# Fitting a nanobody to an archaeal ParE toxin

How does a binder cover a greasy patch while also satisfying the charges beside it? That is the problem posed by this site on ParE, the toxin of an archaeal parDE type II toxin-antitoxin system. Its strands offer valine, leucine and isoleucine, while the neighbouring helices and loop present glutamates, lysines and a tyrosine.

Here is the target: MINKEFIVQLSPELFKSKIEIEAELQNGNKTNEKLYSLILKAIQFLKEKRTGAPISKKLPIYEYYEKKYEITNLFMMDLTRGSRGFYTIVSGGELKVLQIILEVEETHKGYERKGKYN

And here is our starting nanobody: QVQLVETGGGLVQPGGSLRLSCTASGFPFFFYGMNWVRQAPGKGLEWLSRIAQLSGRTKYADSVKGRFTISRDNAKNTLYLQMNSLQPDDTAVYFCARDEKLGPEIDMDYMSWGQGTQVTVSS

Predicted complex (target, then binder):
């Protein structure tokens, strides 16, 4: 068995979101508490050494992530009831494997929570 | 604080080779596309090469394709440009530049720049 170190990281945008939401929560603003919980669940999913479902390079959602993040592979995590996280795996060099959570997707019946579009 | 510091410039004879380095700090280097751009005396900026953020895929301007090689060492937060077969018209200040936007688009209006390093190819 190869002794590799697995490191969980967030994309810059997701990391920024996490920091911003933490500040909001510290100030009593709970608007984005569910999104924060999903980010934490995605981190925990990978820290538990679980494996997401690979996403085919032929699918439109792969093309979205490839264009935005210039990835060569994409995996999906089922988080909670319809919510999903997307990550990629790259070499970190010197026996390190980086698992990079790119985005998490909140699923709401009939409505986007913040009206933000990607 | 985004910091990009170019080194390795100098005087070289026509046909010679030179390797430029750019040491990055203040941001997660691995997540950003990186570029080399040059400015010859009295001229505008010329984009030369890009190496992608995660995939490491490379792209080159026609003027340097086959002679220049971009690479990155994410463990050392360092970008490189190997320049071979240098000619007098390669004389310029060479800049390391980080994309400000994610994705493959090359847009020099949205880059963070280093201070540059002078390369002089004397005939």
């Amino acid at each position: 068995m190869i002794n590799k170190e697995f490191i969980v990281q967030l994309s810059p945008e997701l990391f920024k979101s996490k920091i911003e939401i933490e500040a909001e929560l510290q100030n009593g603003n709970k608007t984005n508490e569910k999104l924060y919980s999903l980010i934490l669940k995605a981190i925990q999913f990978l820290k538990e050494k679980r494996t997401g479902a690979p996403i085919s390079k032929k699918l439109p959602i792969y093309e979205y992530y490839e264009k935005k993040y210039e990835i060569t592979n994409l995996f999906m995590m089922d988080l909670t009831r319809g919510s999903r996280g997307f990550y990629t795996i790259v070499s970190g060099g010197e026996l390190k494997v980086l698992q990079i959570i790119l985005e998490v997707e909140e699923t709401h019946k009939g409505y986007e929570r913040k009206g933000k579009y990607n | 604080q985004v910091q990009l510091v170019e080194t390795g410039g100098g005087l070289v004879q026509p046909g010679g080779s030179l390797r430029l380095s750019c040491t990055a700090s203040g941001f997660p280097f691995f997540f950003y596309g990186m570029n080399w751009v040059r400015q010859a005396p009295g001229k505008g900026l010329e984009w030369l090469s890009r190496i992608a953020q995660l995939s490491g895929r490379t792209k080159y301007a026609d003027s340097v394709k086959g002679r220049f090689t971009i690479s990155r060492d994410n463990a050392k937060n360092t970008l490189y440009l190997q320049m071979n077969s240098l000619q007098p018209d390669d004389t310029a200040v060479y800049f390391c530049a980080r994309d400000e936007k994610l994705g493959p688009e090359i847009d020099m209006d949205y880059m963070s720049w280093g201070q540059g390093t002078q390369v002089t190819v004397s005939s």

All the structures and binding effects we discuss come from computational prediction, and none from experiment. Residues are numbered sequentially along each chain, without an antibody numbering scheme. Each variant is made from the best design so far, which we call the parent sequence.

## 1. Leu102 to Tyr

We begin in CDR3 with Leu102 to Tyr, and the variant is predicted to bind more tightly. The leucine rests against target Glu13, Lys68 and Tyr69. Tyrosine keeps the packing on Lys68 and Tyr69 and adds a hydrogen bond to Glu13, which plausibly outweighs some packing lost elsewhere. This becomes the parent sequence.

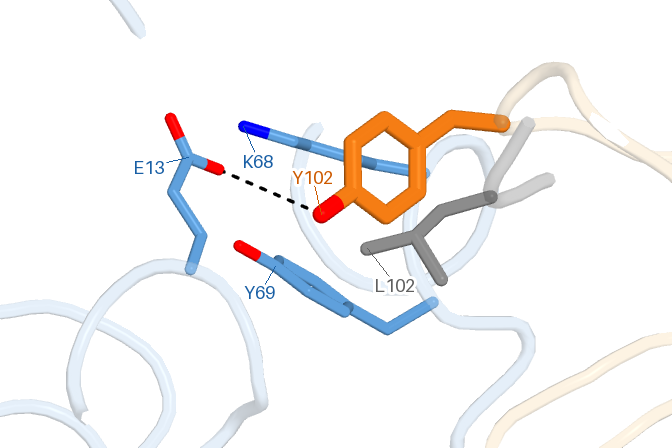
Leu102 to Tyr beside target Glu13, Lys68 and Tyr69, with the old side chain gray, the new one orange and target residues blue. The close-ups each come from a single predicted structure, whose polar contacts are dashed; some don't hold up in repeat predictions, and the text doesn't count them.

## 2. Phe30 to Leu, Gln53 to Leu

With Phe30 to Leu in CDR1 and Gln53 to Leu in CDR2, computed binding goes up. Leu30 only grazes target Gln9 and Ile100, where phenylalanine packs. Leu53 still lies against target Tyr69 and Glu70 but gives up glutamine's hydrogen bond to the Tyr69 backbone. Meanwhile, binder Ser55 gains a hydrogen bond to the target's Glu70 backbone. These mixed changes offer no clear explanation, and both edits carry forward.

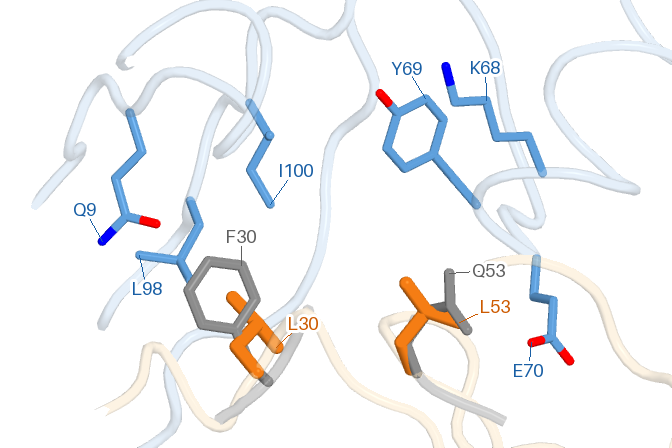
Gln53 to Leu and Phe30 to Leu, with target Gln9, Tyr69, Glu70, Leu98 and Ile100.

## 3. Gly103 to Asp

Gly103 to Asp, alone in CDR3, is predicted to be very damaging. Glycine brushes target Lys67, Lys68 and Glu70; aspartate finds no lasting partner, and binder Tyr102 loses its packing on Lys68. Perhaps the loop needs glycine's small size or backbone freedom. We keep the parent sequence.

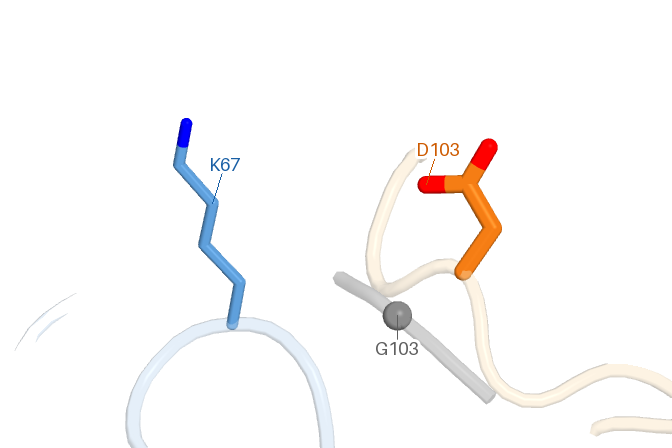
Gly103 to Asp near target Lys67.

## 4. Leu54 to Ile, Tyr102 to Trp, Gly103 to Tyr

Combine Leu54 to Ile, Tyr102 to Trp and Gly103 to Tyr, and the modelled interaction gets much weaker. In CDR2, Ile54 adds contacts with target Ile71 and Ile100. Trp102, however, leaves target Glu13 and Lys68 for Pro12, and Tyr103 hardly reaches the target. Losing the glycine may again matter, though we cannot separate the edits. None is kept.

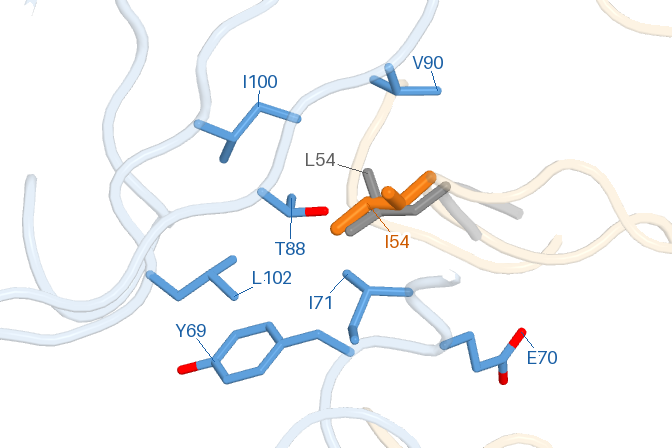
Leu54 to Ile among target Tyr69, Ile71, Val90 and Ile100.

## 5. Ala52 to Arg, Leu53 to Phe

The CDR2 variant with Ala52 to Arg and Leu53 to Phe is predicted to bind far worse. In the parent sequence, both positions sit against target Glu70. Arginine might seem a natural partner for that acid, but this variant has no reliable placement on the target. Crowding is one possibility, and we drop both edits.

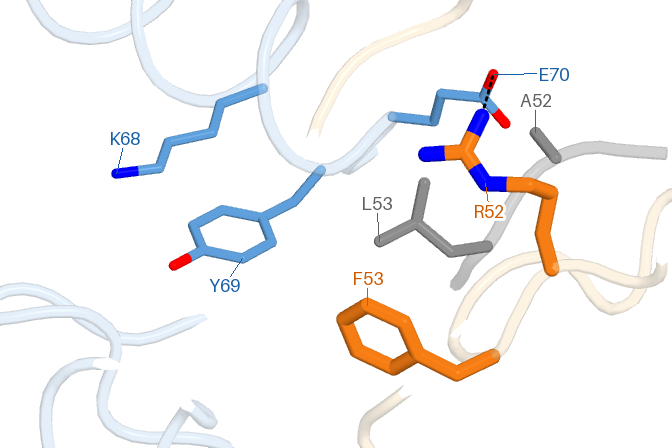
Leu53 to Phe and Ala52 to Arg, with target Lys68, Tyr69 and Glu70.

## 6. Leu53 to Tyr, Leu54 to Val

After Leu53 to Tyr and Leu54 to Val, computed binding goes down sharply. Both leucines lean on target Tyr69, so enlarging one and shortening the other may spoil the fit around that ring. The new complex is too uncertain to check this, and the parent sequence stands.

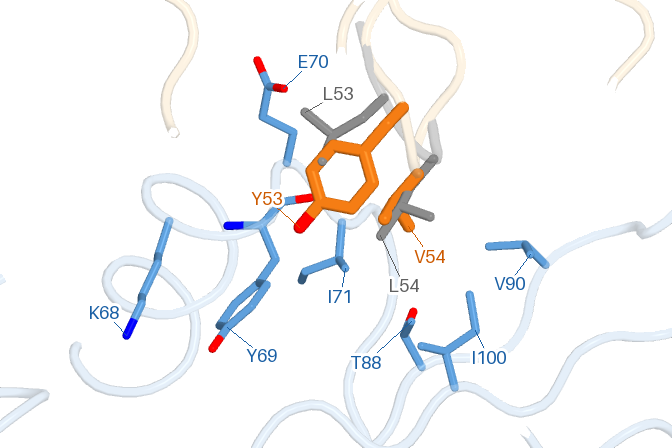
Leu54 to Val and Leu53 to Tyr, with target Tyr69, Glu70, Ile71 and Val90.

## 7. Leu30 to Phe, Leu53 to Ile, Arg57 to Lys

Leu30 to Phe, Leu53 to Ile and Arg57 to Lys give a variant predicted to bind much more weakly. Yet Phe30 makes fuller contact with target Leu98 and Ile100, Ile53 keeps leucine's partners, and neither residue at CDR2 position 57 holds a steady contact. The contacts do not explain this result. The edits are set aside.

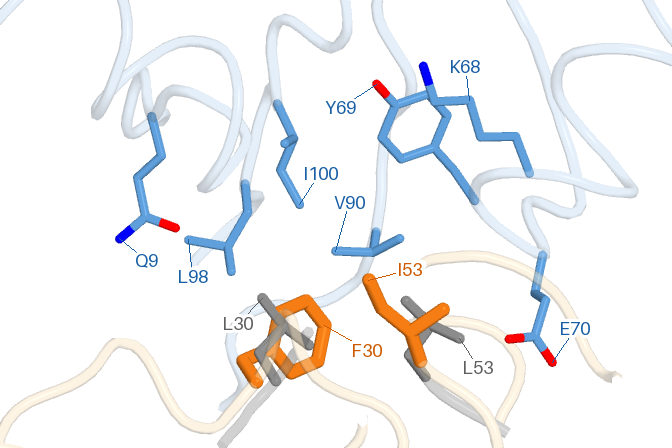
Leu30 to Phe and Leu53 to Ile, with target Tyr69, Glu70, Leu98 and Ile100.

## 8. Leu30 to Trp, Leu54 to Glu

Together, Leu30 to Trp and Leu54 to Glu are predicted to be highly damaging. No trustworthy structure emerges, so we can only infer why. Glutamate replaces a hydrophobic partner of target Tyr69 with a charge near target Glu70, while tryptophan adds bulk beside the strands. Neither edit stays.

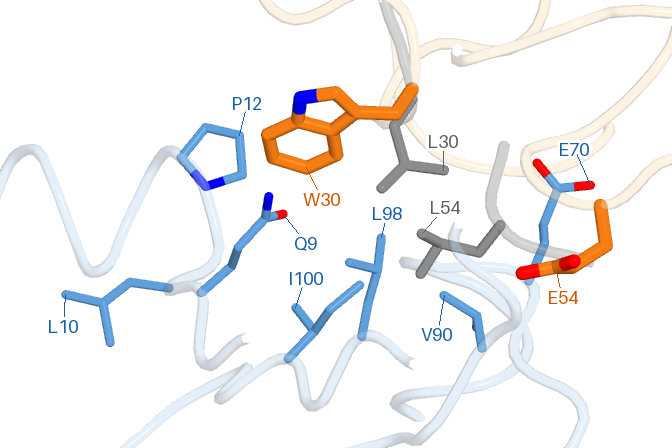
Leu54 to Glu and Leu30 to Trp laid onto the parent sequence's pose, with target Gln9, Glu70, Val90 and Ile100.

## 9. Phe31 to Ala, Leu53 to Ile, Leu54 to His

Now take Phe31 to Ala, Leu53 to Ile and Leu54 to His: the modelled interaction gets far weaker. Phe31, in CDR1, covers target Ser11, Pro12 and Ile100, a surface alanine is probably too small to span. Both leucines on target Tyr69 change too, and the new contacts are unresolved. We return to the parent sequence.

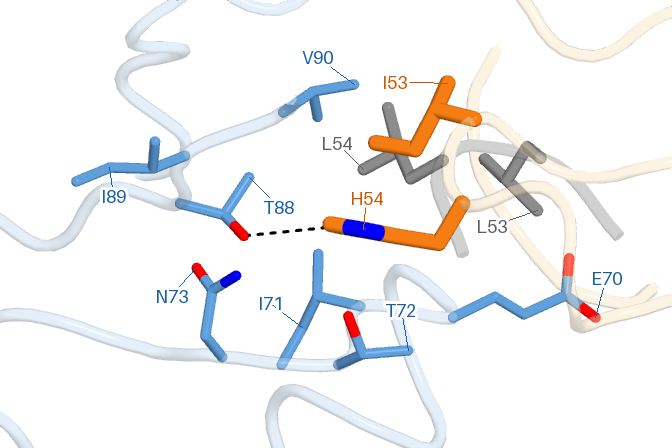
Leu54 to His and Leu53 to Ile, with target Glu70, Ile71, Thr72 and Val90.

## 10. Phe31 to Ile, Arg50 to Lys, Ser55 to Tyr

With Phe31 to Ile, Arg50 to Lys and Ser55 to Tyr, the nanobody is predicted to bind much worse. The parent sequence's CDR2 holds target Glu70 through a salt bridge from Arg50 and a hydrogen bond from Ser55 to its backbone. The edits may disturb both that grip and CDR1 packing, but the variant cannot be positioned with confidence. It is discarded.

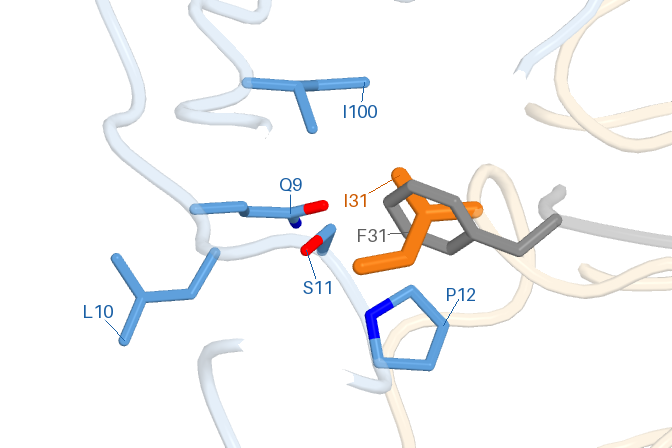
Phe31 to Ile beside target Ser11, Pro12 and Ile100.

## 11. Phe31 to Val, Ala52 to Arg, Ser55 to Lys

Phe31 to Val, Ala52 to Arg and Ser55 to Lys send computed binding steeply down. The ring on target Pro12 disappears, and long cations replace the small residues touching target Glu70. Fit may matter more here than added opposite charge, although we have no dependable geometry to inspect. The parent sequence is unchanged.

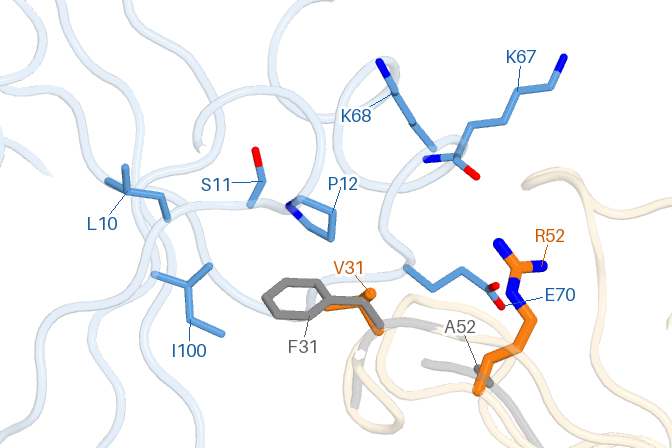
Phe31 to Val and Ala52 to Arg laid onto the parent sequence's pose, with target Pro12, Lys68, Glu70 and Ile100.

## 12. Phe31 to Leu, Ser55 to Ile

The variant carrying Phe31 to Leu and Ser55 to Ile is predicted to bind far more weakly. Leu31 retains target Pro12 and Ile100 but loses Ser11. Ile55 meets target Thr72 and has no hydroxyl for the Glu70 backbone, while binder Leu54 shifts from target Tyr69 to Val90. Contacts gained elsewhere apparently cannot compensate, and we keep neither edit.

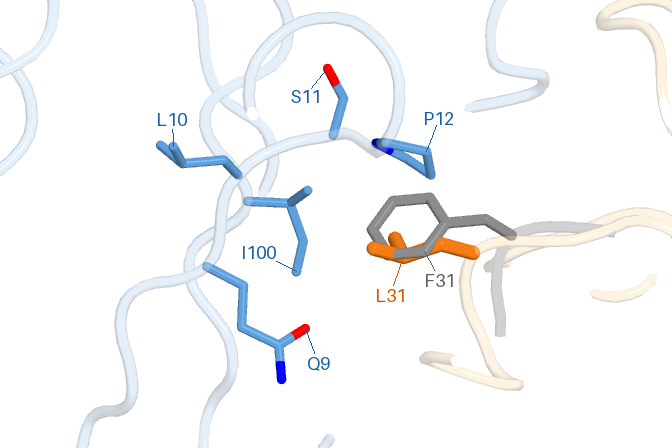
Phe31 to Leu beside target Ser11, Pro12 and Ile100.

## 13. Ser55 to Asn

Ser55 to Asn by itself is predicted to be tolerated, with binding about the same. Asparagine preserves the hydrogen bond to the target's Glu70 backbone, adding a backbone-to-backbone bond and packing with that residue. Its amide seems able to stand in for the hydroxyl, but extra contacts bring no clear gain. Serine stays.

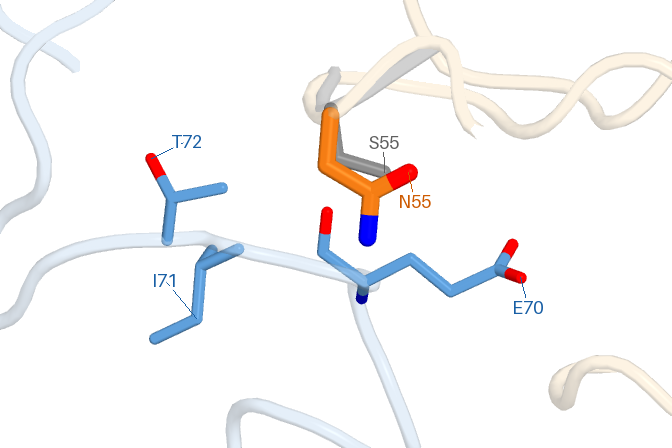
Ser55 to Asn beside target Glu70, Ile71 and Thr72.

## 14. Leu30 to Tyr, Leu54 to Tyr, Ser55 to Ala

Under Leu30 to Tyr, Leu54 to Tyr and Ser55 to Ala, the modelled interaction gets much weaker. Alanine removes the hydroxyl serving the target's Glu70 backbone, and the tyrosines may be too bulky. With the binding arrangement in doubt, these remain guesses. Nothing carries forward.

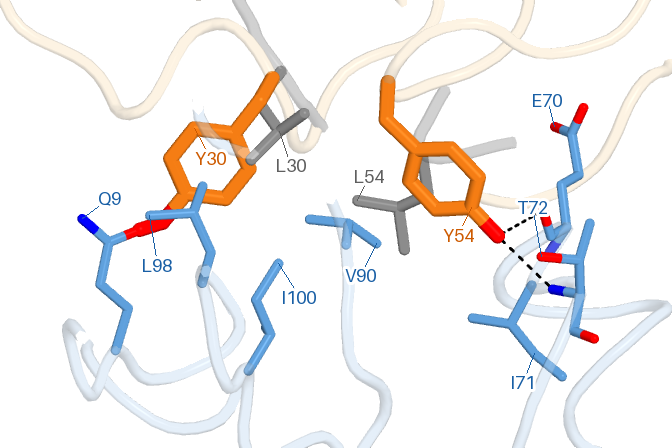
Leu54 to Tyr and Leu30 to Tyr, with target Gln9, Glu70, Ile71, Val90 and Ile100.

## 15. Pro28 to Asp, Tyr32 to Ser, Ser55 to Asn

Pro28 to Asp and Tyr32 to Ser in CDR1, joined by Ser55 to Asn, are predicted to be advantageous. Asp28 touches target Pro12 as proline does, and position 32 has no stable contact either way. Asn55 bonds to the target's Glu70 backbone and also packs against Ile71. Binder Leu54 now reaches Ile71 too, and binder Phe31 reaches target Leu102.

Since Asn55 alone is neutral, the CDR1 edits probably contribute, perhaps by letting the loops settle differently. This is our new parent sequence.

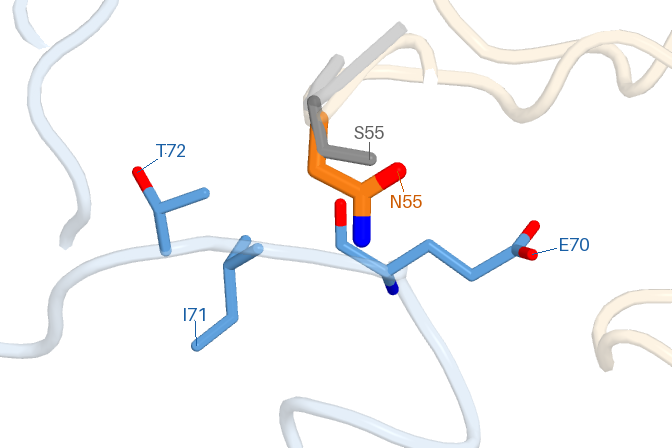
Ser55 to Asn with target Glu70, Ile71 and Thr72.

## 16. Asp28 to Trp, Tyr102 to Glu, Gly103 to Gln

For Asp28 to Trp, Tyr102 to Glu and Gly103 to Gln, computed binding goes down a long way. Trp28 adds contact with target Phe15, but Glu102 loses tyrosine's hydrogen bond and packing, merely skimming target Lys68. It may also be repelled by target Glu13. Gln103 makes only glancing contact and removes the glycine again. We retain the parent sequence.

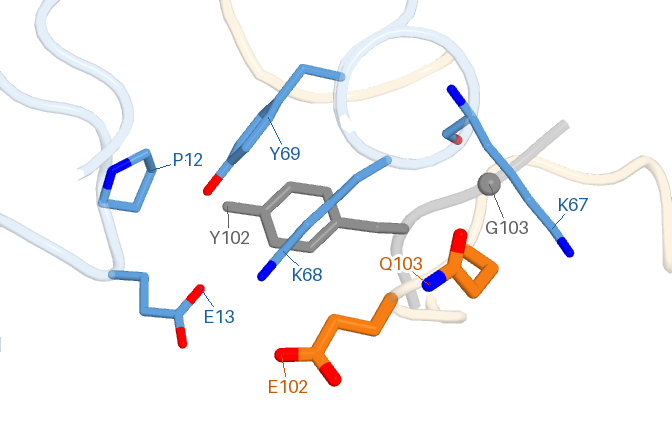
Tyr102 to Glu and Gly103 to Gln, with target Glu13, Lys67, Lys68 and Tyr69.

## What this target wants from a binder

The best design overall is variant 15: QVQLVETGGGLVQPGGSLRLSCTASGFDFLFSGMNWVRQAPGKGLEWLSRIALLNGRTKYADSVKGRFTISRDNAKNTLYLQMNSLQPDDTAVYFCARDEKYGPEIDMDYMSWGQGTQVTVSS

It carries Asp28, Leu30, Ser32, Leu53, Asn55 and Tyr102, and is predicted to bind far better than the starting nanobody, with moderate confidence in the modelled interface.

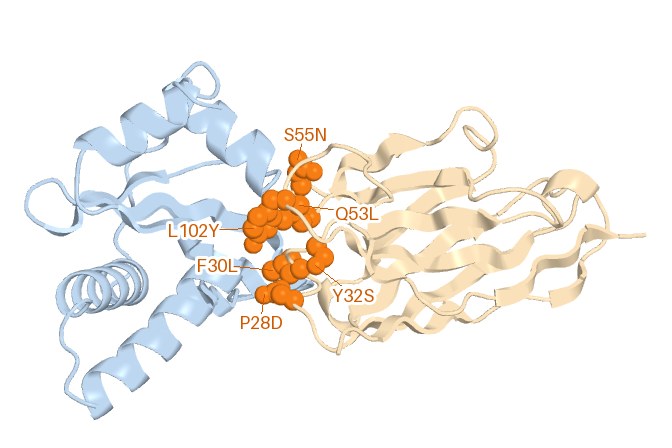
The final complex, with the target pale blue, the binder pale orange and side chains that differ from the start as orange spheres.

The predictions favor hydrophobic packing with well-placed polar partners. Binder Phe31 spreads an aromatic ring across target Ser11, Pro12, Tyr69, Ile100 and Leu102. Binder Leu53 and Leu54 meet target Tyr69, with Leu54 extending to Ile71 and Val90.

Around target Glu70, the favored binder offers Arg50 for a salt bridge, a small Ala52, and serine or asparagine at 55 to bond with the backbone. Binder Arg57 pairs with target Glu66 in the final model. Binder Tyr102, the only improvement isolated as a single edit, combines ring packing with a hydrogen bond to target Glu13.

The predictions argue for keeping binder Gly103, most directly against aspartate. They also disfavor variants that shrink Phe31, put arginine at 52, replace the leucines at 53 and 54, or put nonpolar or bulky residues at 55, though those warnings rest on combined edits.